# Changes to a minibinder against a DUF2767 family protein

The target is a DUF2767 family protein from Enterobacteriaceae.

Target sequence: MNEEKEAQAVFEDVCRVIGRVVIMLKQSNQDVNDSTISLMLQAHAGKRANTHLQKVYAAARDIMKEEARQGE

Starting binder sequence: MSEEEIEELKKMSEEELEKLAVEVQKEIKREFRVSKRKAIKLFPKFIQVVAILSDKILERGVREKDGGKGEKELERFIEILDR

Here is the predicted structure of the unmutated complex.
């Protein structure tokens, strides 16, 4: 199904997007944690016209929420 | 991640950390097909590997006054993750 292939493609881009956010935080001399990553993802999600990229950022934010919940 | 695991990552070279980041990314992609929850548990390691690699590259750039070459190396690293 095309939906399953699309979901897989979105997830595969999540590592890149999270990695980019981490690098951006370090370039700005900011702490890297679940909160700062989530805020940076939120800030960049609003700039996307591309529906695929919007899904990638949304998925990345969901992953950071779930990862934080697992750490509590 | 434990402080002990983080300290071990800090001892690794830039080259070793880059390879490890790629390996963890591949592991995340493999686990996603099996269990999203297991794949999500790997993200803290990926995040720390990238963060420590970034610190090393940027700190080296400052120490050697490299004119921003470290930032360009990090952008190239992101392109490698895309493959």
């Amino acid at each position: 199904m095309n939906e399953e292939k699309e979901a897989q493609a979105v997830f595969e881009d999540v590592c890149r997007v999270i990695g980019r956010v981490v690098i951006m935080l370090k370039q700005s001399n900011q702490d890297v944690n679940d909160s700062t990553i989530s805020l940076m993802l939120q800030a960049h999600a609003g700039k996307r016209a591309n529906t695929h990229l919007q899904k990638v950022y949304a998925a990345a934010r969901d992953i950071m929420k779930e990862e934080a919940r697992q750490g509590e | 991640m434990s402080e002990e695991e983080i300290e071990e990552l800090k001892k690794m070279s830039e080259e070793e950390l880059e390879k490890l980041a790629v390996e963890v990314q591949k592991e995340i992609k493999r686990e996603f097909r099996v269990s999203k929850r297991k794949a999500i548990k790997l993200f803290p390691k990926f995040i720390q590997v990238v963060a420590i690699l970034s610190d090393k590259i940027l700190e080296r750039g400052v120490r050697e006054k490299d004119g921003g070459k470290g930032e360009k190396e990090l952008e190239r690293f992101i392109e490698i993750l895309d493959r």

Nothing here is measured; all structures and outcomes are computed predictions.

1. The starting binder is the first template, the best design so far, on which changes are made. This variant changes Lys29 to Phe in helix 2 and Leu74 to Trp in helix 4, residues that touch target Glu12 and Ile23 respectively. With both in the sequence, predicted affinity is about unchanged. Phe29 adds contact with target Cys15 and a backbone hydrogen bond to target Gln8, and Trp74 reaches target Gln27. Losses elsewhere may offset these gains, and the template stays.

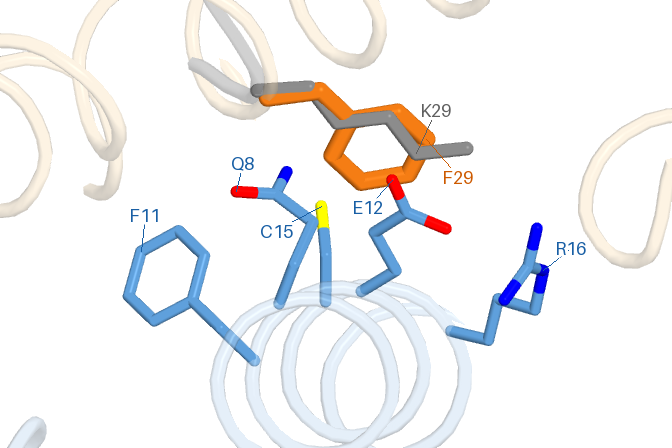
Lys29 to Phe near target Gln8, Glu12 and Cys15, with the old side chain gray, the new one orange and target residues blue. In every panel, a dashed line is a polar contact in that particular model; the text goes by what most predictions agree on, which may be fewer bonds.

2. Ala39 to Leu enlarges a helix 3 residue that only grazes target Phe11. Against the template, this variant loses on predicted affinity and is dropped. Leu39 rests on that ring, but binder Ile40 loses target Ile63 and Glu67, so the extra bulk probably disturbs neighbouring packing.

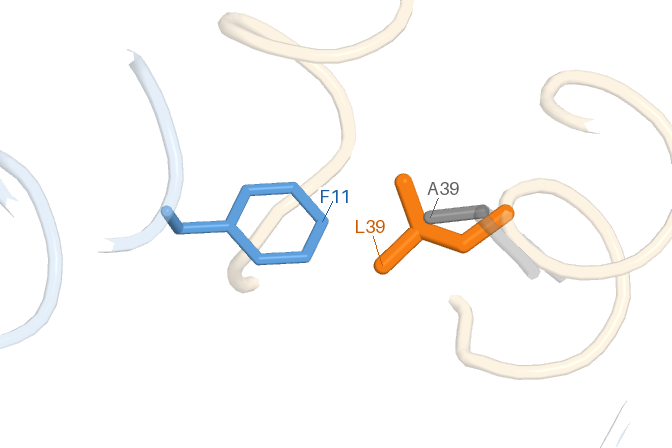
Ala39 to Leu beside target Phe11.

3. Lys29 to Val puts a short, branched side chain where lysine lies against target Glu12. Modelled recognition of the target is intact, and the template stays. Val29 keeps that contact, which suggests that it does not depend on a positive charge.

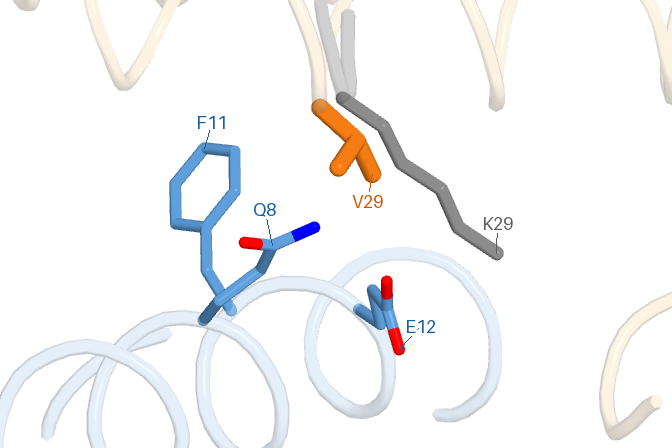
Lys29 to Val with target Gln8, Phe11 and Glu12.

4. Lys36 to Arg alters a helix 3 residue with no lasting target contact. In the modelled complex, the change is affinity-neutral and is not kept. Arg36 forms a salt bridge with target Glu66, but such pairs often gain little when water competes for the charges.

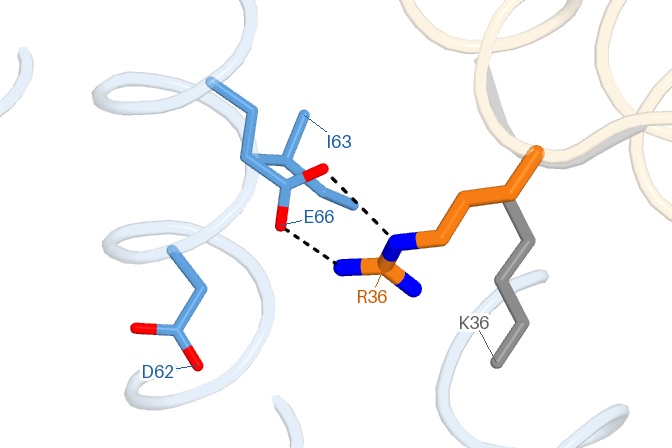
Lys36 to Arg near target Asp62, Ile63 and Glu66.

5. Glu71 to Lys reverses the charge of a helix 4 residue resting against target Gln27. Once lysine is in place, expected affinity is much the same, so the template stays. Lys71 only brushes target Gln27, while binder Leu74 picks up that contact and may compensate.

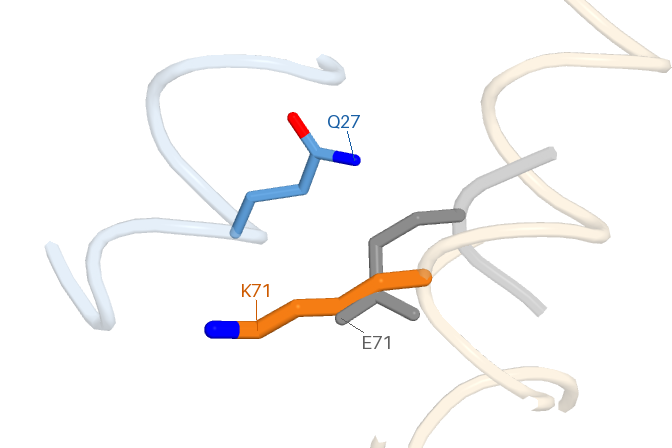
Glu71 to Lys beside target Gln27.

6. Lys29 to Asn replaces the lysine touching target Glu12 with a small amide. The variant ties with the template on predicted affinity and is set aside. Asn29 holds the same contact, again suggesting that neither length nor charge matters much here.

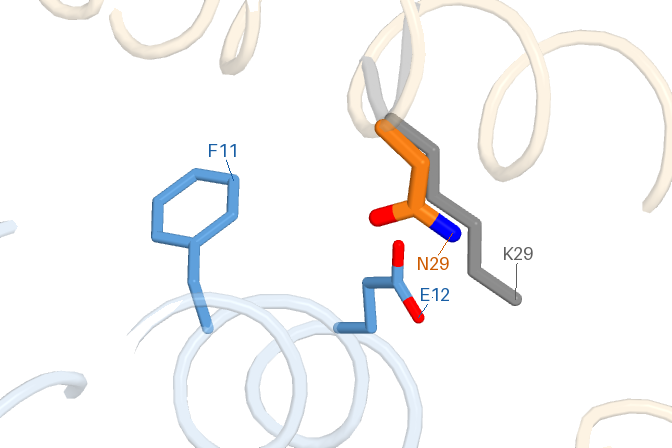
Lys29 to Asn with target Phe11 and Glu12.

7. Lys29 to Tyr comes with Ser54 to Asn in helix 3. The lysine touches target Glu12, and the serine target Lys26. Predicted recognition is about as good as before, and neither change is kept. Tyr29 adds target Phe11 and Cys15 and hydrogen-bonds to the backbone of target Glu12, while Asn54 hydrogen-bonds to target Gln27. These bonds may merely replace ones made with water.

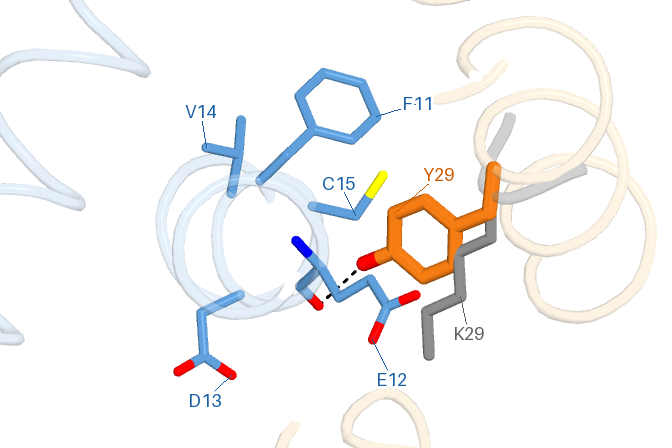
Lys29 to Tyr near target Phe11, Glu12 and Cys15.

8. Ala39 to Ser is paired with Glu75 to Arg in helix 4. The alanine grazes target Phe11, and the glutamate forms a salt bridge with target Arg20. The pair is computed to be affinity-neutral, leaving the template as it is. Ser39 still only grazes the ring, and Arg75 finds no stable partner, so the salt bridge seems dispensable.

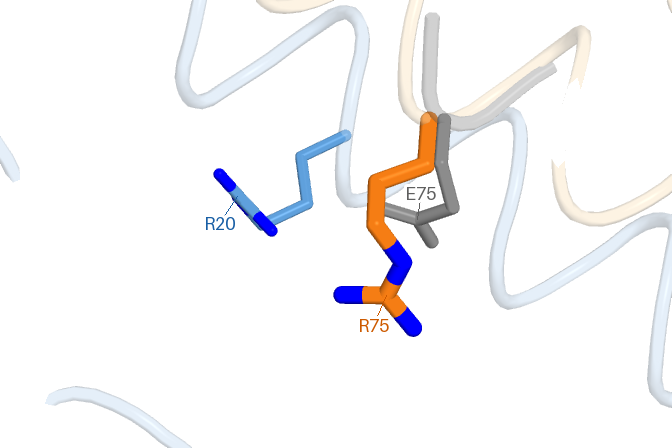
Glu75 to Arg beside target Arg20.

9. Phe43 to Ile removes a helix 3 ring nestled among target Phe11, Val14, Cys15, Ile18 and Ile63. With isoleucine in the sequence, predicted affinity is about unchanged, and the template stays. Ile43 retains only target Ile18 and Ile63. Binder Arg33 gains a salt bridge with target Glu12, but the contacts do not clearly explain this tolerance.

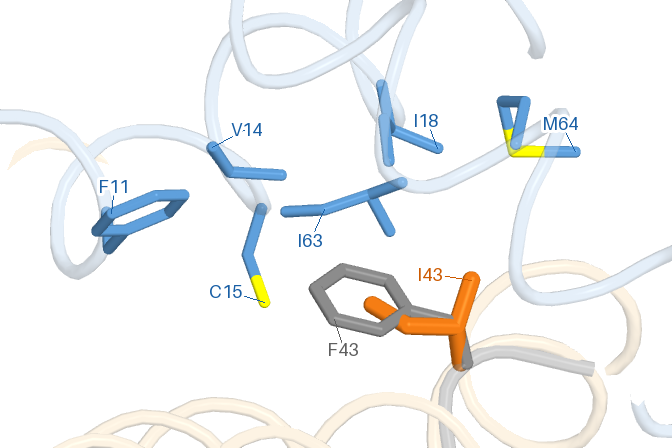
Phe43 to Ile among target Phe11, Val14, Cys15, Ile18 and Ile63.

10. Ile28 to Met in helix 2 accompanies Glu71 to Leu. The isoleucine lies against target Phe11 and Cys15, and the glutamate against target Gln27. This variant wins on predicted affinity and becomes the template. Both new residues keep the old partners, while binder Phe32 reaches target Ala7 and binder Lys29 gains a backbone hydrogen bond to target Gln8. Flexible methionine may let helix 2 settle better, or leucine may fit its site better; neither change is tested alone.

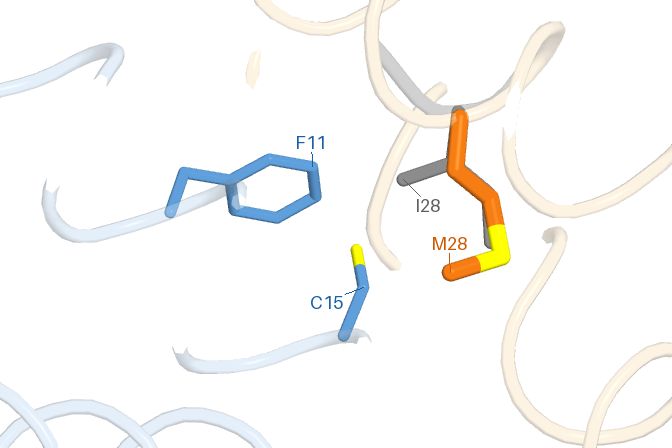
Ile28 to Met with target Phe11 and Cys15.

11. Lys29 to Asn is now combined with Phe46 to His in helix 3. The lysine contacts target Gln8 and Glu12 and sits near the like charge of target Arg16; the phenylalanine covers target Gly19. Modelled recognition holds level, and the template stays. Asn29 keeps the contacts without the repulsion, while His46 only skims target Cys15 and Gly19. A gain and a loss may cancel.

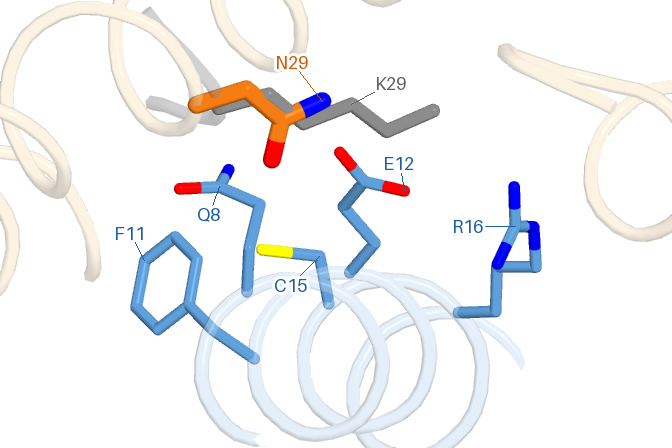
Lys29 to Asn near target Gln8, Glu12 and Arg16.

12. Phe43 to Tyr adds a hydroxyl to the ring lying among target Phe11, Val14, Cys15, Ile18 and Ile63. Alongside it, Ile78 to Gln alters a helix 4 residue touching target Arg20 and Ile23. Together they are predicted to reduce affinity and are dropped. Both keep their partners, and Tyr43 hydrogen-bonds to the backbone of target Cys15, but binder Ile40 loses target Glu66 and Glu67. Polar groups in greasy surroundings are a plausible cost at either position.

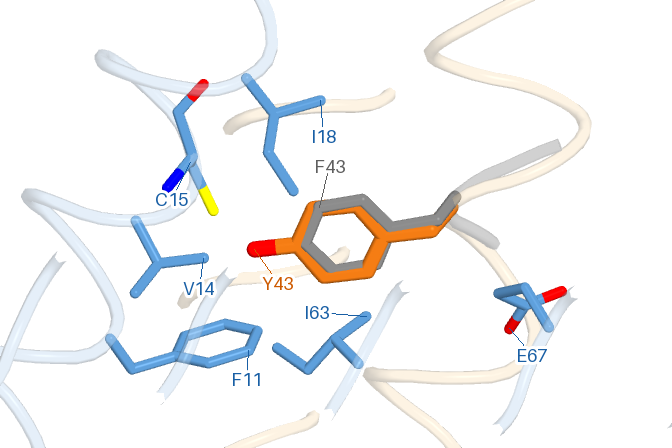
Phe43 to Tyr among target Phe11, Val14, Cys15, Ile18 and Ile63.

13. Phe32 to Ile replaces a helix 2 ring that spans target Ala7, Gln8 and Phe11. Once the change is in, predicted affinity is lower, so the template stays. Ile32 touches only target Phe11, and binder Lys29 loses its backbone hydrogen bond to target Gln8. The smaller side chain probably cannot cover the same surface.

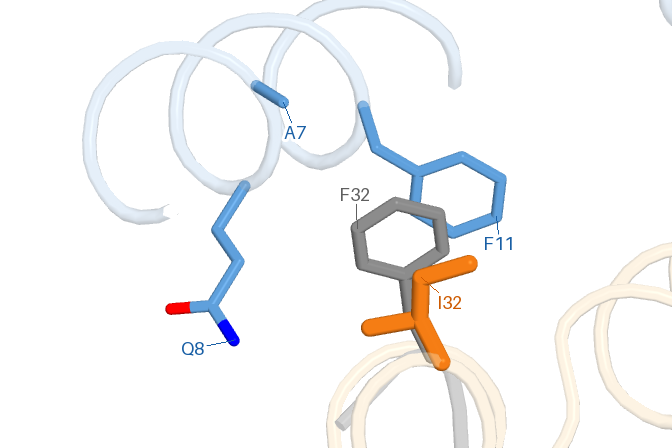
Phe32 to Ile with target Ala7, Gln8 and Phe11.

14. Phe32 to Asp puts a short acid in place of the same ring over target Ala7, Gln8 and Phe11. The variant loses to the template on computed affinity and is discarded. Asp32 likewise keeps only target Phe11, and new salt bridges elsewhere do not make up the difference. Since both greasy and charged replacements fall short, the ring's size and shape likely matter.

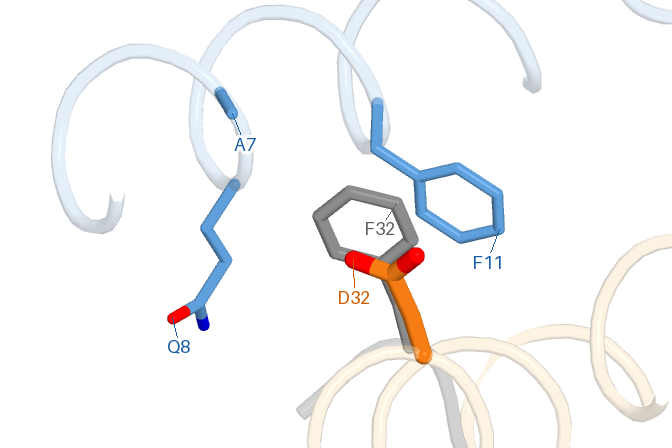
Phe32 to Asp with target Ala7, Gln8 and Phe11.

15. Glu75 to Asp shortens an acid that, in this template, makes only glancing contact with target Gln27. Predicted recognition is better, and the variant becomes the template. Asp75 hydrogen-bonds to target Gln27, and binder Leu71 gains a backbone hydrogen bond to the same residue. The shorter, less mobile side chain probably holds its carboxylate where the amide can meet it.

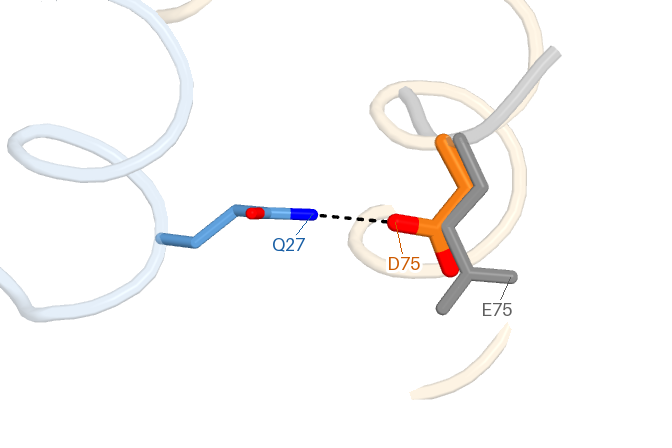
Glu75 to Asp beside target Gln27.

16. Phe46 to Tyr and Ser54 to Asn alter residues resting on target Gly19 and Lys26 respectively. In the modelled complex, the pair reduces affinity and is not kept. Tyr46 barely reaches target Cys15 and Gly19. Asn54 hydrogen-bonds to target Gln27, but binder Asp55 and Leu58 lose their packing against target Lys26. Looser packing may be the cause, though variants 7 and 11 tolerate similar losses, and neither change can be singled out.

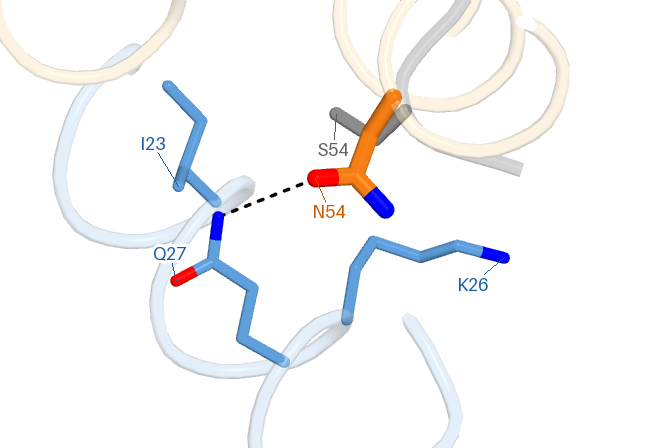
Ser54 to Asn near target Ile23, Lys26 and Gln27.

The best design is variant 15, which carries Ile28 to Met, Glu71 to Leu and Glu75 to Asp. It is predicted to bind far better than the starting binder.

Final sequence: MSEEEIEELKKMSEEELEKLAVEVQKEMKREFRVSKRKAIKLFPKFIQVVAILSDKILERGVREKDGGKGLKELDRFIEILDR

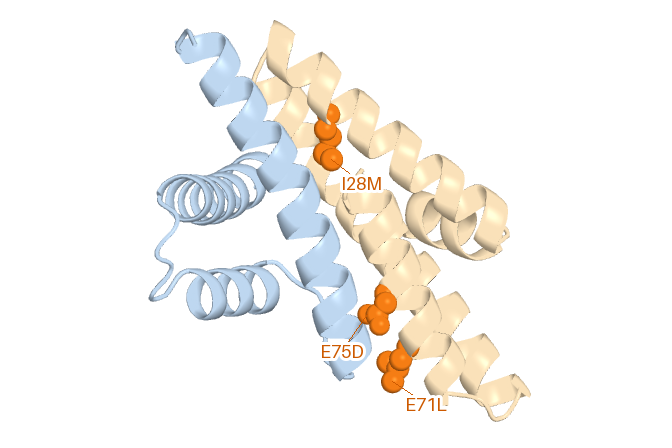
The whole final complex, with the target pale blue, the binder pale orange and the side chains that differ from the start as orange spheres.

The predictions favor a largely hydrophobic binder face with well-placed polar contacts. On helix 2, they favor a broad ring at position 32, covering target Ala7, Gln8 and Phe11. Met28, against target Phe11 and Cys15, is favored jointly with Leu71, against target Gln27. At position 75, the short acid Asp is preferred as a hydrogen-bond partner for target Gln27. Binder Ile40, Phe43, Ile47 and Val50 supply the hydrophobic packing of helix 3, although only position 43 is varied, and it tolerates Ile.

The predictions argue against shrinking binder Phe32 or crowding position 39 with Leu. They also disfavor Tyr43 with Gln78, and Tyr46 with Asn54, each judged only as a pair. Position 29 accepts varied side chains, and an extra salt bridge or hydrogen bond does not reliably improve predicted binding, particularly when packing is lost with it.